# Mutating an antibody Fv against a bacterial four helix bundle protein

The target is a bacterial four helix bundle protein, or possibly one domain of it: MFGFERLNLWKKSMSFVEEIYKISKSFPKEETFGVKMQIRRASISIVLNIAEGSGRKSKKEFSHFLTMAYGSLCEVISLLKICLTQKYISNKVYIKLYEKGEEIAKMLSGTKSKIFHSQLSTLNSKYKTSISQLSTLNSKLK

The starting Fv, with VH and VL each numbered sequentially: VH: EVQLVESGGGLVQPGGSLRLSCAASGFNIKYSLIHWVRQAPGKGLEWVASIQPFFGDTYYADSVKGRFTISADTSKNTAYLQMNSLRAEDTAVYYCAREAPGSPDIYWGQGTLVTVSS VL: DIQMTQSPSSLSASVGDRVTITCRASQSVSSYLAWYQQKPGKAPKLLIYSASSLASGVPSRFSGSRSGTDFTLTISSLQPEDFATYYCQQLKSAPATFGQGTKVEIK

The two are predicted to dock like this:
């Protein structure tokens, strides 16, 4: 697990939340609890899942929270498309935020992959020592 | 186990004040959208106010704007509704409700009764 | 403000009946609409969110649908525990207005 990657991922995600907050300030009053609140809620959820996962003891739990963060990111991207269609944001703003979302998605995927490769590398080096260790690891991953 | 416990209701004279509390457990109030909703005796539900503590956003119904203040103390995991210049029409059971940041689920407290009467 | 008009105000039905409650918004609320069940002396309980999505732990006999500004809650086969008052709420704009409620009583 790369601690600095979690910190960079968290920092990039916080920057994304700040951008969502800024662009949504000007959304019309008729969206107060609609798209405005939903996009803000979903963006917060990205950061919370990253932070919650980083505090967990197991790599399996961390990977699960990263999956939930990705789901929340997909929700934000879907809501950004609705905002574009409704003309609440310009095409230039949409493209900028879409690209930031893609960067975070790649960081989430890369972090999950490194967790998996780290677990697999550890398991492979110990595989010849005990099948019970493999069985225990599989039990913990579930 | 998500729990919301309202308190601070009671009998008060018109023009008086009360502070309602919504003590939360099982989740962090900082990252939730918290609502106050009231129900006058024998009547329907009326939205009163909302707060998102992370961003500091507050919203009020026109009927309470300028008289009521919604707030949160994230260190105590508690939301508040300060009610000033109370009127007879403010008589109701007051509920707090929570929207999670990652879920559409809305959880409600059991309510606290406010009676505004001479 | 967006007005939410529920109909009927009350109805009587037997166990096993199909029950339909409607809610009309005075202007578009998109799919930002919730349905709640409330029993006497209890807090409301979420049944349906986003017009048609079933809340966690809610039986599949409950369903919601949208046609423009008209929203429908359907109970496909009424059960004894379903006798309650039902509310819709729009969650698009402030104020987040509720319908006046529909009381469902046993015949």

Every structure and binding effect described here is predicted by computation, and none is measured at the bench.

## 1. VH G102S

VH Gly102, in CDR-H3, only grazes target Arg41 and Ser45. Is the G102S variant predicted to bind more strongly than the starting Fv?

Result: Yes, it is predicted to bind far more strongly. Serine makes the same faint contacts, so these do not explain the gain, though replacing a flexible glycine may steady the loop. This design becomes the template, the best so far, on which further mutations are made.

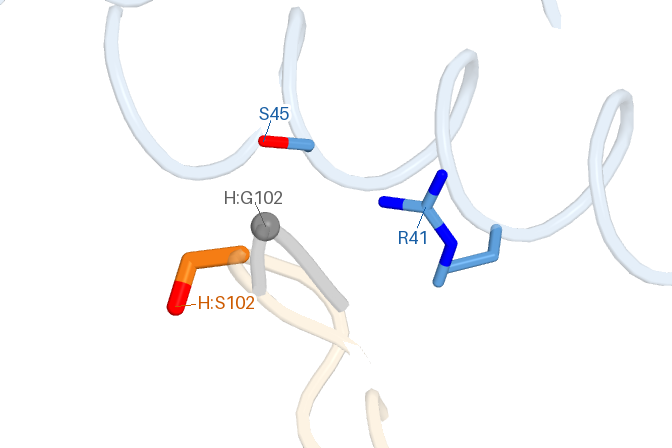
VH G102S is shown with the old residue in gray, the new one in orange, and target Arg41 and Ser45 in blue. Each close-up shows one of several predicted models, with close polar atoms joined by dashes; some don't hold up in repeat predictions, and the text doesn't count them.

## 2. VL S93N

In CDR-L3, VL Ser93 rests against target Glu30. What does S93N do to the predicted affinity?

Result: It lowers the predicted affinity sharply, and the template stands. Asparagine still meets target Glu30, while VL Tyr32 gains a hydrogen bond to the backbone of target Val35, and VL Leu91 bonds backbone to backbone with target Gly34. These contacts leave the loss unexplained.

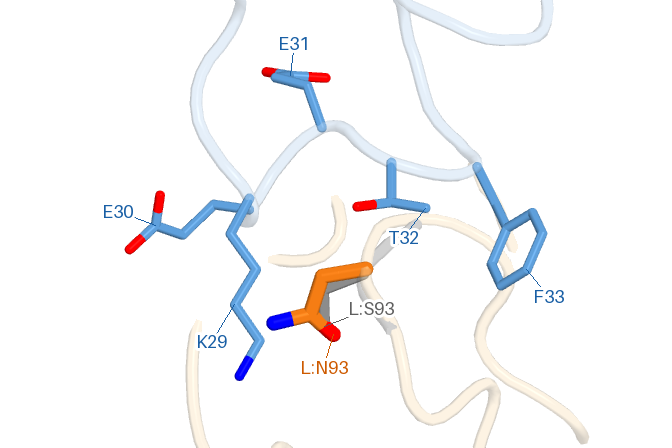
VL S93N is shown beside target Lys29 through Phe33.

## 3. VL K92Y

VL Lys92, in CDR-L3, forms a salt bridge with target Glu31, and its backbone hydrogen-bonds to that of target Thr32, Phe33 and Gly34. Would K92Y leave modelled binding unaffected?

Result: No, modelled binding drops steeply, and the Fv cannot be placed reliably on the target. Tyrosine removes the positive charge, and its ring may disturb the close pairing of the backbones.

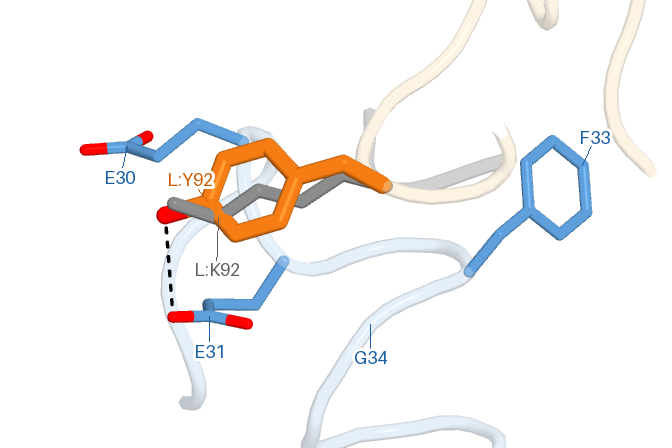
VL K92Y appears with target Glu30, Glu31, Phe33 and Gly34.

## 4. VL A94P

Further along CDR-L3, VL Ala94 sits against target Thr32. Should we expect A94P to bind more strongly than the template?

Result: No, it is predicted to be much weaker, with no dependable binding geometry. Proline restricts the backbone and adds bulk, either of which could upset a loop lying so close to the target.

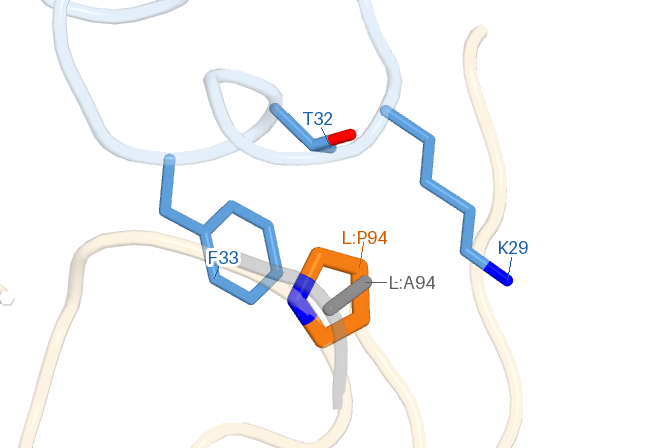
VL A94P is drawn with target Lys29, Thr32 and Phe33.

## 5. VH L33D

VH Leu33, in CDR-H1, makes hydrophobic contact with target Phe33 and Met37. How does L33D change the computed affinity?

Result: Computed affinity falls a long way, and the arrangement of the complex becomes uncertain. A likely reason is the cost of stripping water from a charged carboxylate next to nonpolar side chains that offer it no partner.

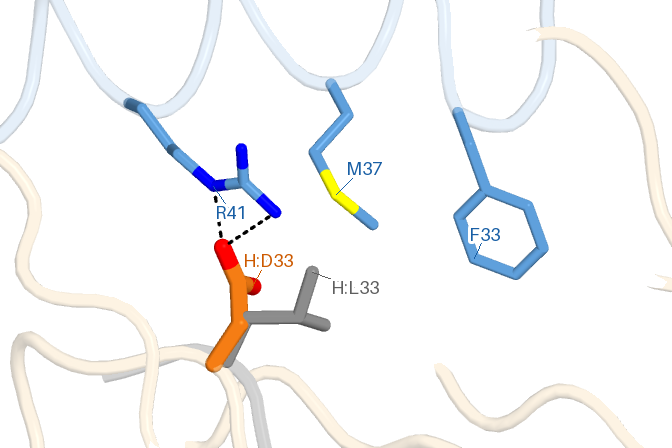
VH L33D is shown with target Phe33, Met37 and Arg41.

## 6. VH S50Q and VL S93Y

VH Ser50, in CDR-H2, touches target Phe33, while VL Ser93 touches target Glu30. Is it true that S50Q with S93Y would leave predicted binding unchanged?

Result: No, predicted binding is far weaker, and no trustworthy complex emerges. Both mutations enlarge a small interface residue, so crowding is plausible, but we cannot assign the loss to either alone.

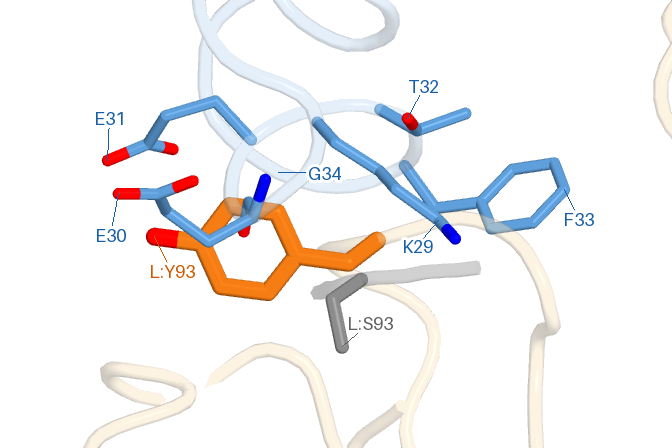
VL S93Y, with the variant laid onto the template's pose, is shown beside target Lys29 through Gly34.

## 7. VL A94I

Return to VL Ala94 and its contact with target Thr32. Is the A94I variant a stronger predicted binder than the template?

Result: No, it is a far weaker one in the prediction, and its placement is unresolved. Isoleucine lacks proline's backbone constraint yet also fares badly, which suggests that this position has little room beyond a methyl group.

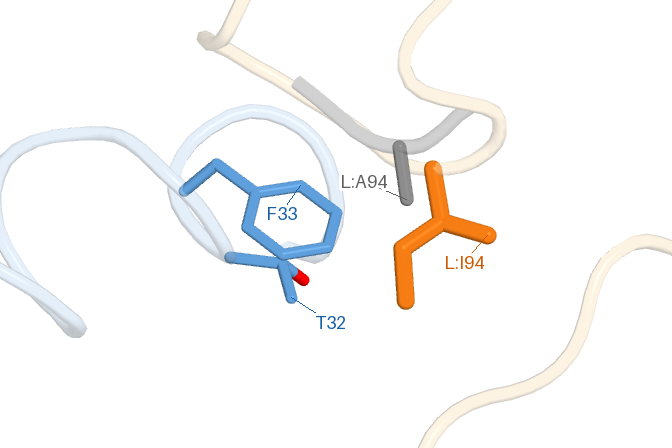
VL A94I appears next to target Thr32 and Phe33.

## 8. VL K92Y and VL A94I

In the template, VL Lys92 pairs with target Glu31 and the backbone just beyond it, and VL Ala94 meets target Thr32. What does combining K92Y and A94I do to the expected affinity?

Result: It greatly lowers the expected affinity, again without a reliable bound structure. Each mutation is damaging alone, and nothing suggests that one compensates for the other.

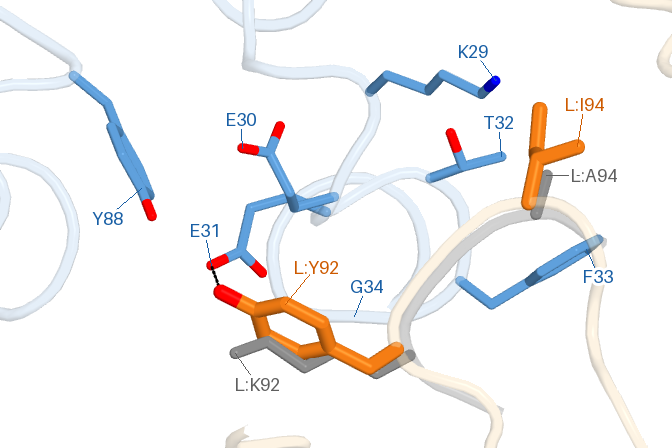
VL K92Y and A94I are drawn with target Lys29 through Gly34 and target Tyr88.

## 9. VH Y31I

VH Tyr31, in CDR-H1, lies against Ile44 and Leu48 on a target helix. Would modelled binding hold steady with Y31I?

Result: No, modelled binding falls heavily, leaving the Fv's position in doubt. Isoleucine is hydrophobic too, but its short, branched side chain probably cannot cover this patch as a broad ring does.

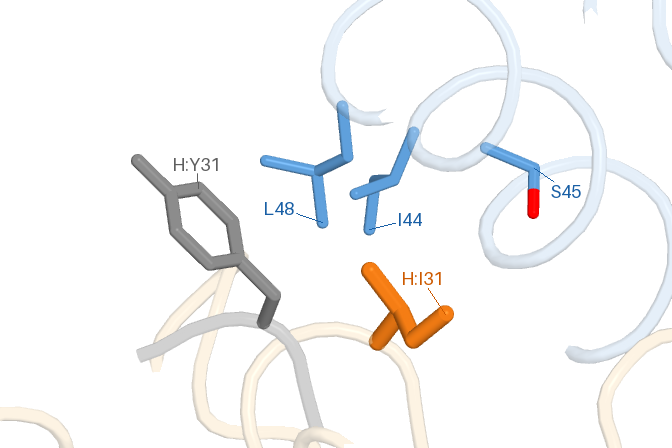
VH Y31I is shown with target Ile44, Ser45 and Leu48.

## 10. VL L91S

VL Leu91, in CDR-L3, makes only glancing contact with target Phe33 and Gly34. Is L91S predicted to bind more tightly than the template?

Result: No, it is predicted to bind far less tightly, and the model settles on no clear complex. Such light contacts hardly explain the loss. Perhaps leucine supports the shape of CDR-L3 from within the Fv.

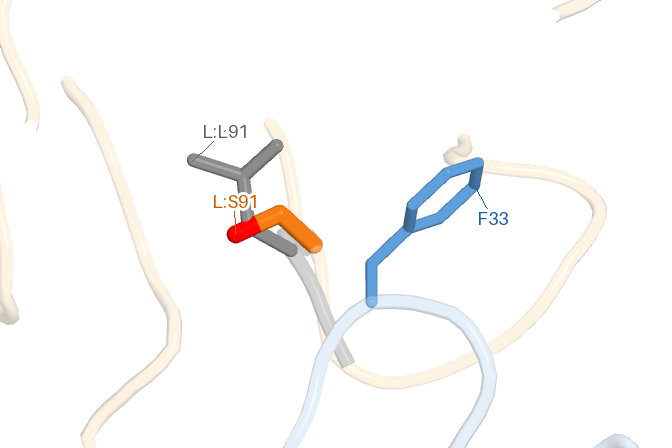
VL L91S appears alongside target Phe33.

## 11. VL S93D

Consider VL Ser93 again, resting on target Glu30. What does S93D do to the computed affinity?

Result: It cuts the computed affinity severely, and the binding geometry is uncertain. Repulsion from target Glu30 could contribute, but neutral asparagine also does poorly, as does the pair containing tyrosine. A need for serine's small size would fit all these designs.

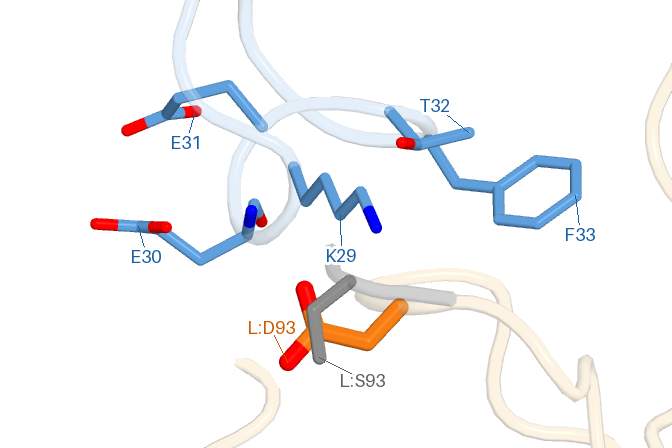
VL S93D is drawn with target Lys29 through Phe33.

## 12. VL Y32M

VL Tyr32, in CDR-L1, contacts target Gly34 and Gln38 and hydrogen-bonds to the latter. Is it true that Y32M would make no difference to predicted binding?

Result: No, predicted binding drops greatly, with no credible placement on the target. Methionine has neither the flat ring nor the hydroxyl, so both the fit and the hydrogen bond probably suffer.

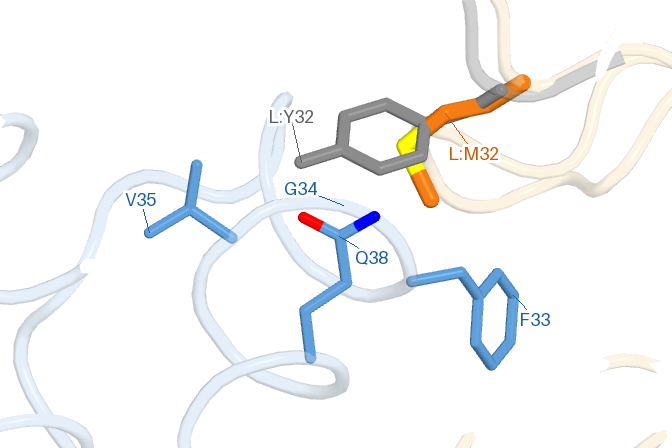
VL Y32M is shown with target Phe33, Gly34, Val35 and Gln38.

## 13. VH Y59H and VH S102W

VH Tyr59, in CDR-H2, leans on target Thr32 and Met37 and hydrogen-bonds to target Arg40. VH Ser102 just brushes target Arg41 and Ser45. Do Y59H and S102W together give a stronger modelled binder?

Result: No, the modelled binder is much weaker, and its contacts cannot be read reliably. Histidine may fall short of tyrosine's reach, or tryptophan may crowd CDR-H3, but this design cannot separate the two.

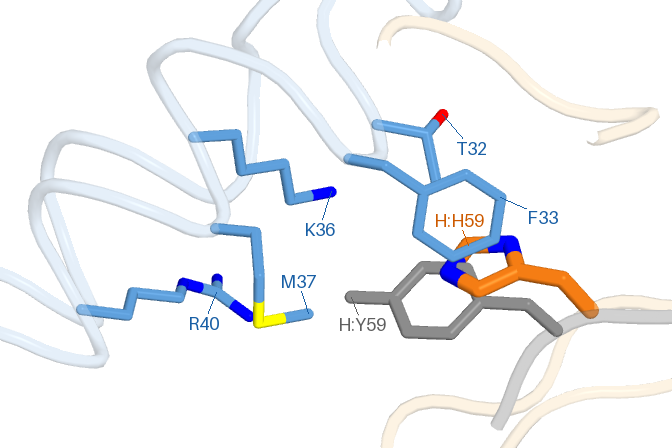
VH Y59H appears with target Thr32, Phe33, Lys36, Met37 and Arg40.

## 14. VH S32D

VH Ser32, in CDR-H1, has no lasting contact with the target. What does S32D do to the predicted affinity?

Result: It lowers the predicted affinity by a wide margin. Aspartate makes no consistent contact either, and the backbone of VH Phe55 gains a hydrogen bond to target Tyr21, so the contacts offer no explanation. The new charge might unsettle the loop that presents VH Tyr31 and Leu33.

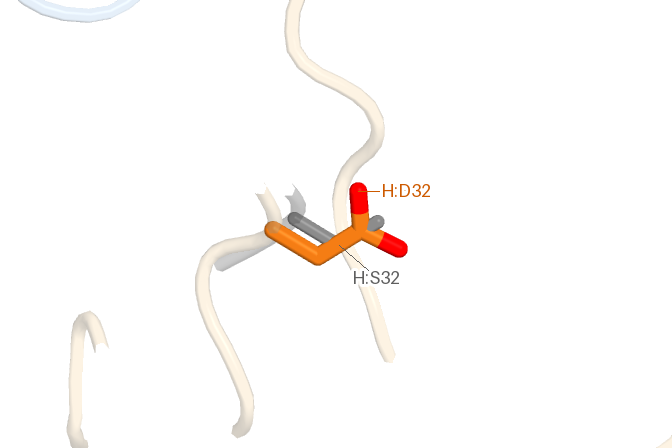
VH S32D is shown with no target residue near enough to draw.

## 15. VH Q52L and VH A100P

VH Gln52, in CDR-H2, scarcely reaches target Ile44, and VH Ala100, in CDR-H3, only skims target Arg41. Would Q52L with A100P leave computed binding unaffected?

Result: No, computed binding rises, and this design, which retains G102S, becomes the template. VH Leu52 now nestles against target Ile44, and VH Phe54 reaches target Val47. Target Arg41 gains a hydrogen bond to the backbone of VH Pro100, plus close contact and a salt bridge with VH Glu99. Hydrogen bonds are lost between the VH Pro101 backbone and target Arg41, and between VH Asp57 and target Tyr21.

Leucine plausibly suits the nonpolar surface better than glutamine, while proline may shape CDR-H3 around the arginine. Because they arrive together, neither can take the credit alone.

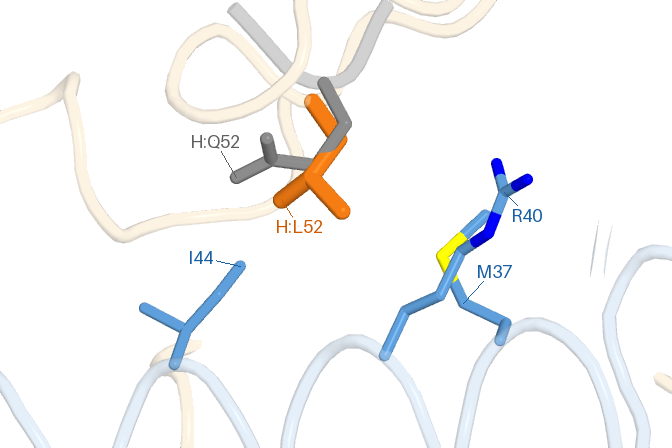
VH Q52L is drawn with target Met37, Arg40 and Ile44.

## 16. VH L33A and VH L52Q

In the new template, VH Leu33 contacts target Met37 and VH Leu52 contacts target Ile44. Is L33A, combined with the reversion L52Q, predicted to bind more strongly?

Result: No, it is predicted to be weaker, so both leucines stay. Each replacement keeps only a faint contact with its partner. VH Phe54 loses target Val47, and VH Tyr59 loses target Met37 and its hydrogen bond to target Arg40.

In exchange, VH Glu99 hydrogen-bonds to target Gln38, while VH Pro101 meets target Ile44 and regains its backbone bond to target Arg41. The lost hydrophobic contact seems to outweigh these gains, though each mutation's share is unknown.

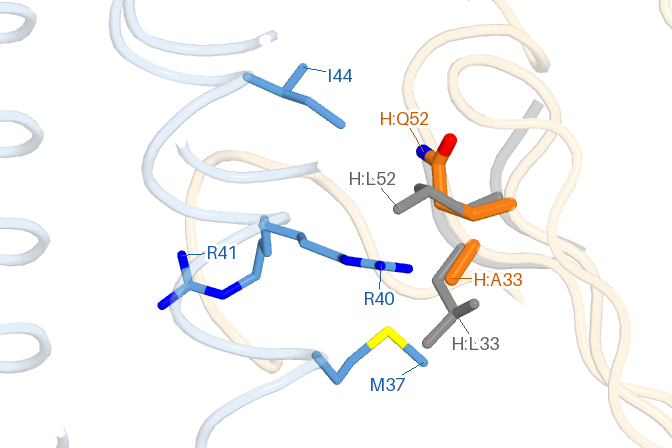
VH L33A and L52Q are shown with target Met37, Arg40, Arg41 and Ile44.

## 17. VH S103T

VH Ser103, in CDR-H3, hydrogen-bonds to target Arg41 through its backbone. What does S103T do to the expected affinity?

Result: Nothing meaningful; expected affinity holds about steady, and the template keeps serine. Threonine makes the same backbone bond, which probably explains why its extra methyl group matters so little.

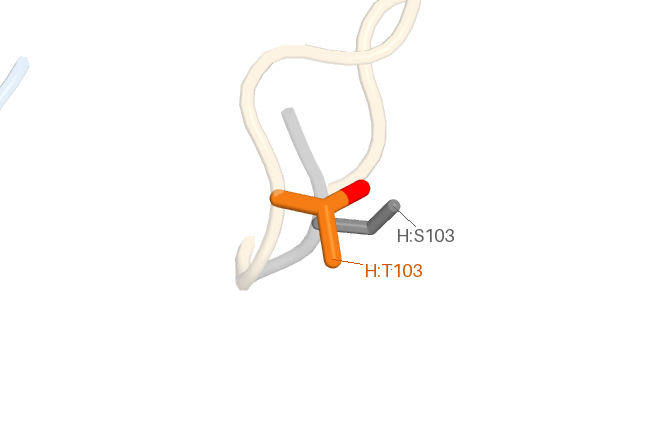
VH S103T appears with no target residue close enough to include.

## The best design and what the predictions favor

The best design overall is design 15, which carries VH Q52L, A100P and G102S with VL unchanged. It is predicted to bind far better than the starting Fv, and its interface is modelled with confidence.

Its sequences are: VH: EVQLVESGGGLVQPGGSLRLSCAASGFNIKYSLIHWVRQAPGKGLEWVASILPFFGDTYYADSVKGRFTISADTSKNTAYLQMNSLRAEDTAVYYCAREPPSSPDIYWGQGTLVTVSS VL: DIQMTQSPSSLSASVGDRVTITCRASQSVSSYLAWYQQKPGKAPKLLIYSASSLASGVPSRFSGSRSGTDFTLTISSLQPEDFATYYCQQLKSAPATFGQGTKVEIK

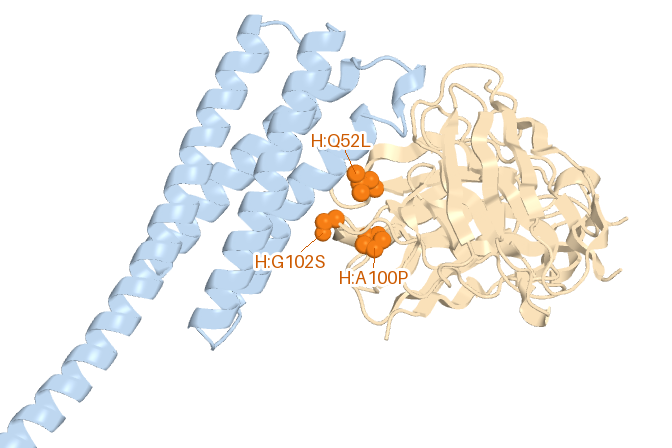
The whole final complex is shown with the target in pale blue, the Fv in pale orange, and the side chains from VH Q52L, A100P and G102S as orange spheres.

So what does this target want from a binder? Along its helices, the predictions favor aromatic and hydrophobic side chains. VH Tyr31, Leu52, Phe54 and Phe55 gather around target Ile44 and between them cover target Met14, Val17, Tyr21, Val47 and Leu48. VH Leu33 and Tyr59 cover target Met37.

At the target's arginines, the favored design supplies acidic side chains and hydrogen-bond partners. Target Arg40 pairs with VH Asp57 and Tyr59, and target Arg41 with VH Glu99 and the backbones of VH Pro100 and Ser103. Serine is strongly preferred to glycine at VH 102, serine and threonine serve about equally at VH 103, and VH Leu52 and Pro100 are favored as a pair.

Around target Glu30 to Gly34, the predictions favor a close backbone fit, with VL Leu91 and Lys92 retained and small side chains at VL Ser93 and Ala94. Target Phe33 sits among VH Trp47 and Ser50 and VL Ala94 and Ala96, while VL Tyr32 contacts target Gly34 and hydrogen-bonds to target Gln38.

The predictions argue against adding bulk at VL 92 to 94, giving up the rings of VH Tyr31 or VL Tyr32, and placing aspartate at VH 32, VH 33 or VL 93. They also counsel care at VH Ser32 and VL Leu91, where a mutation is costly even though the original residue has little or no contact with the target.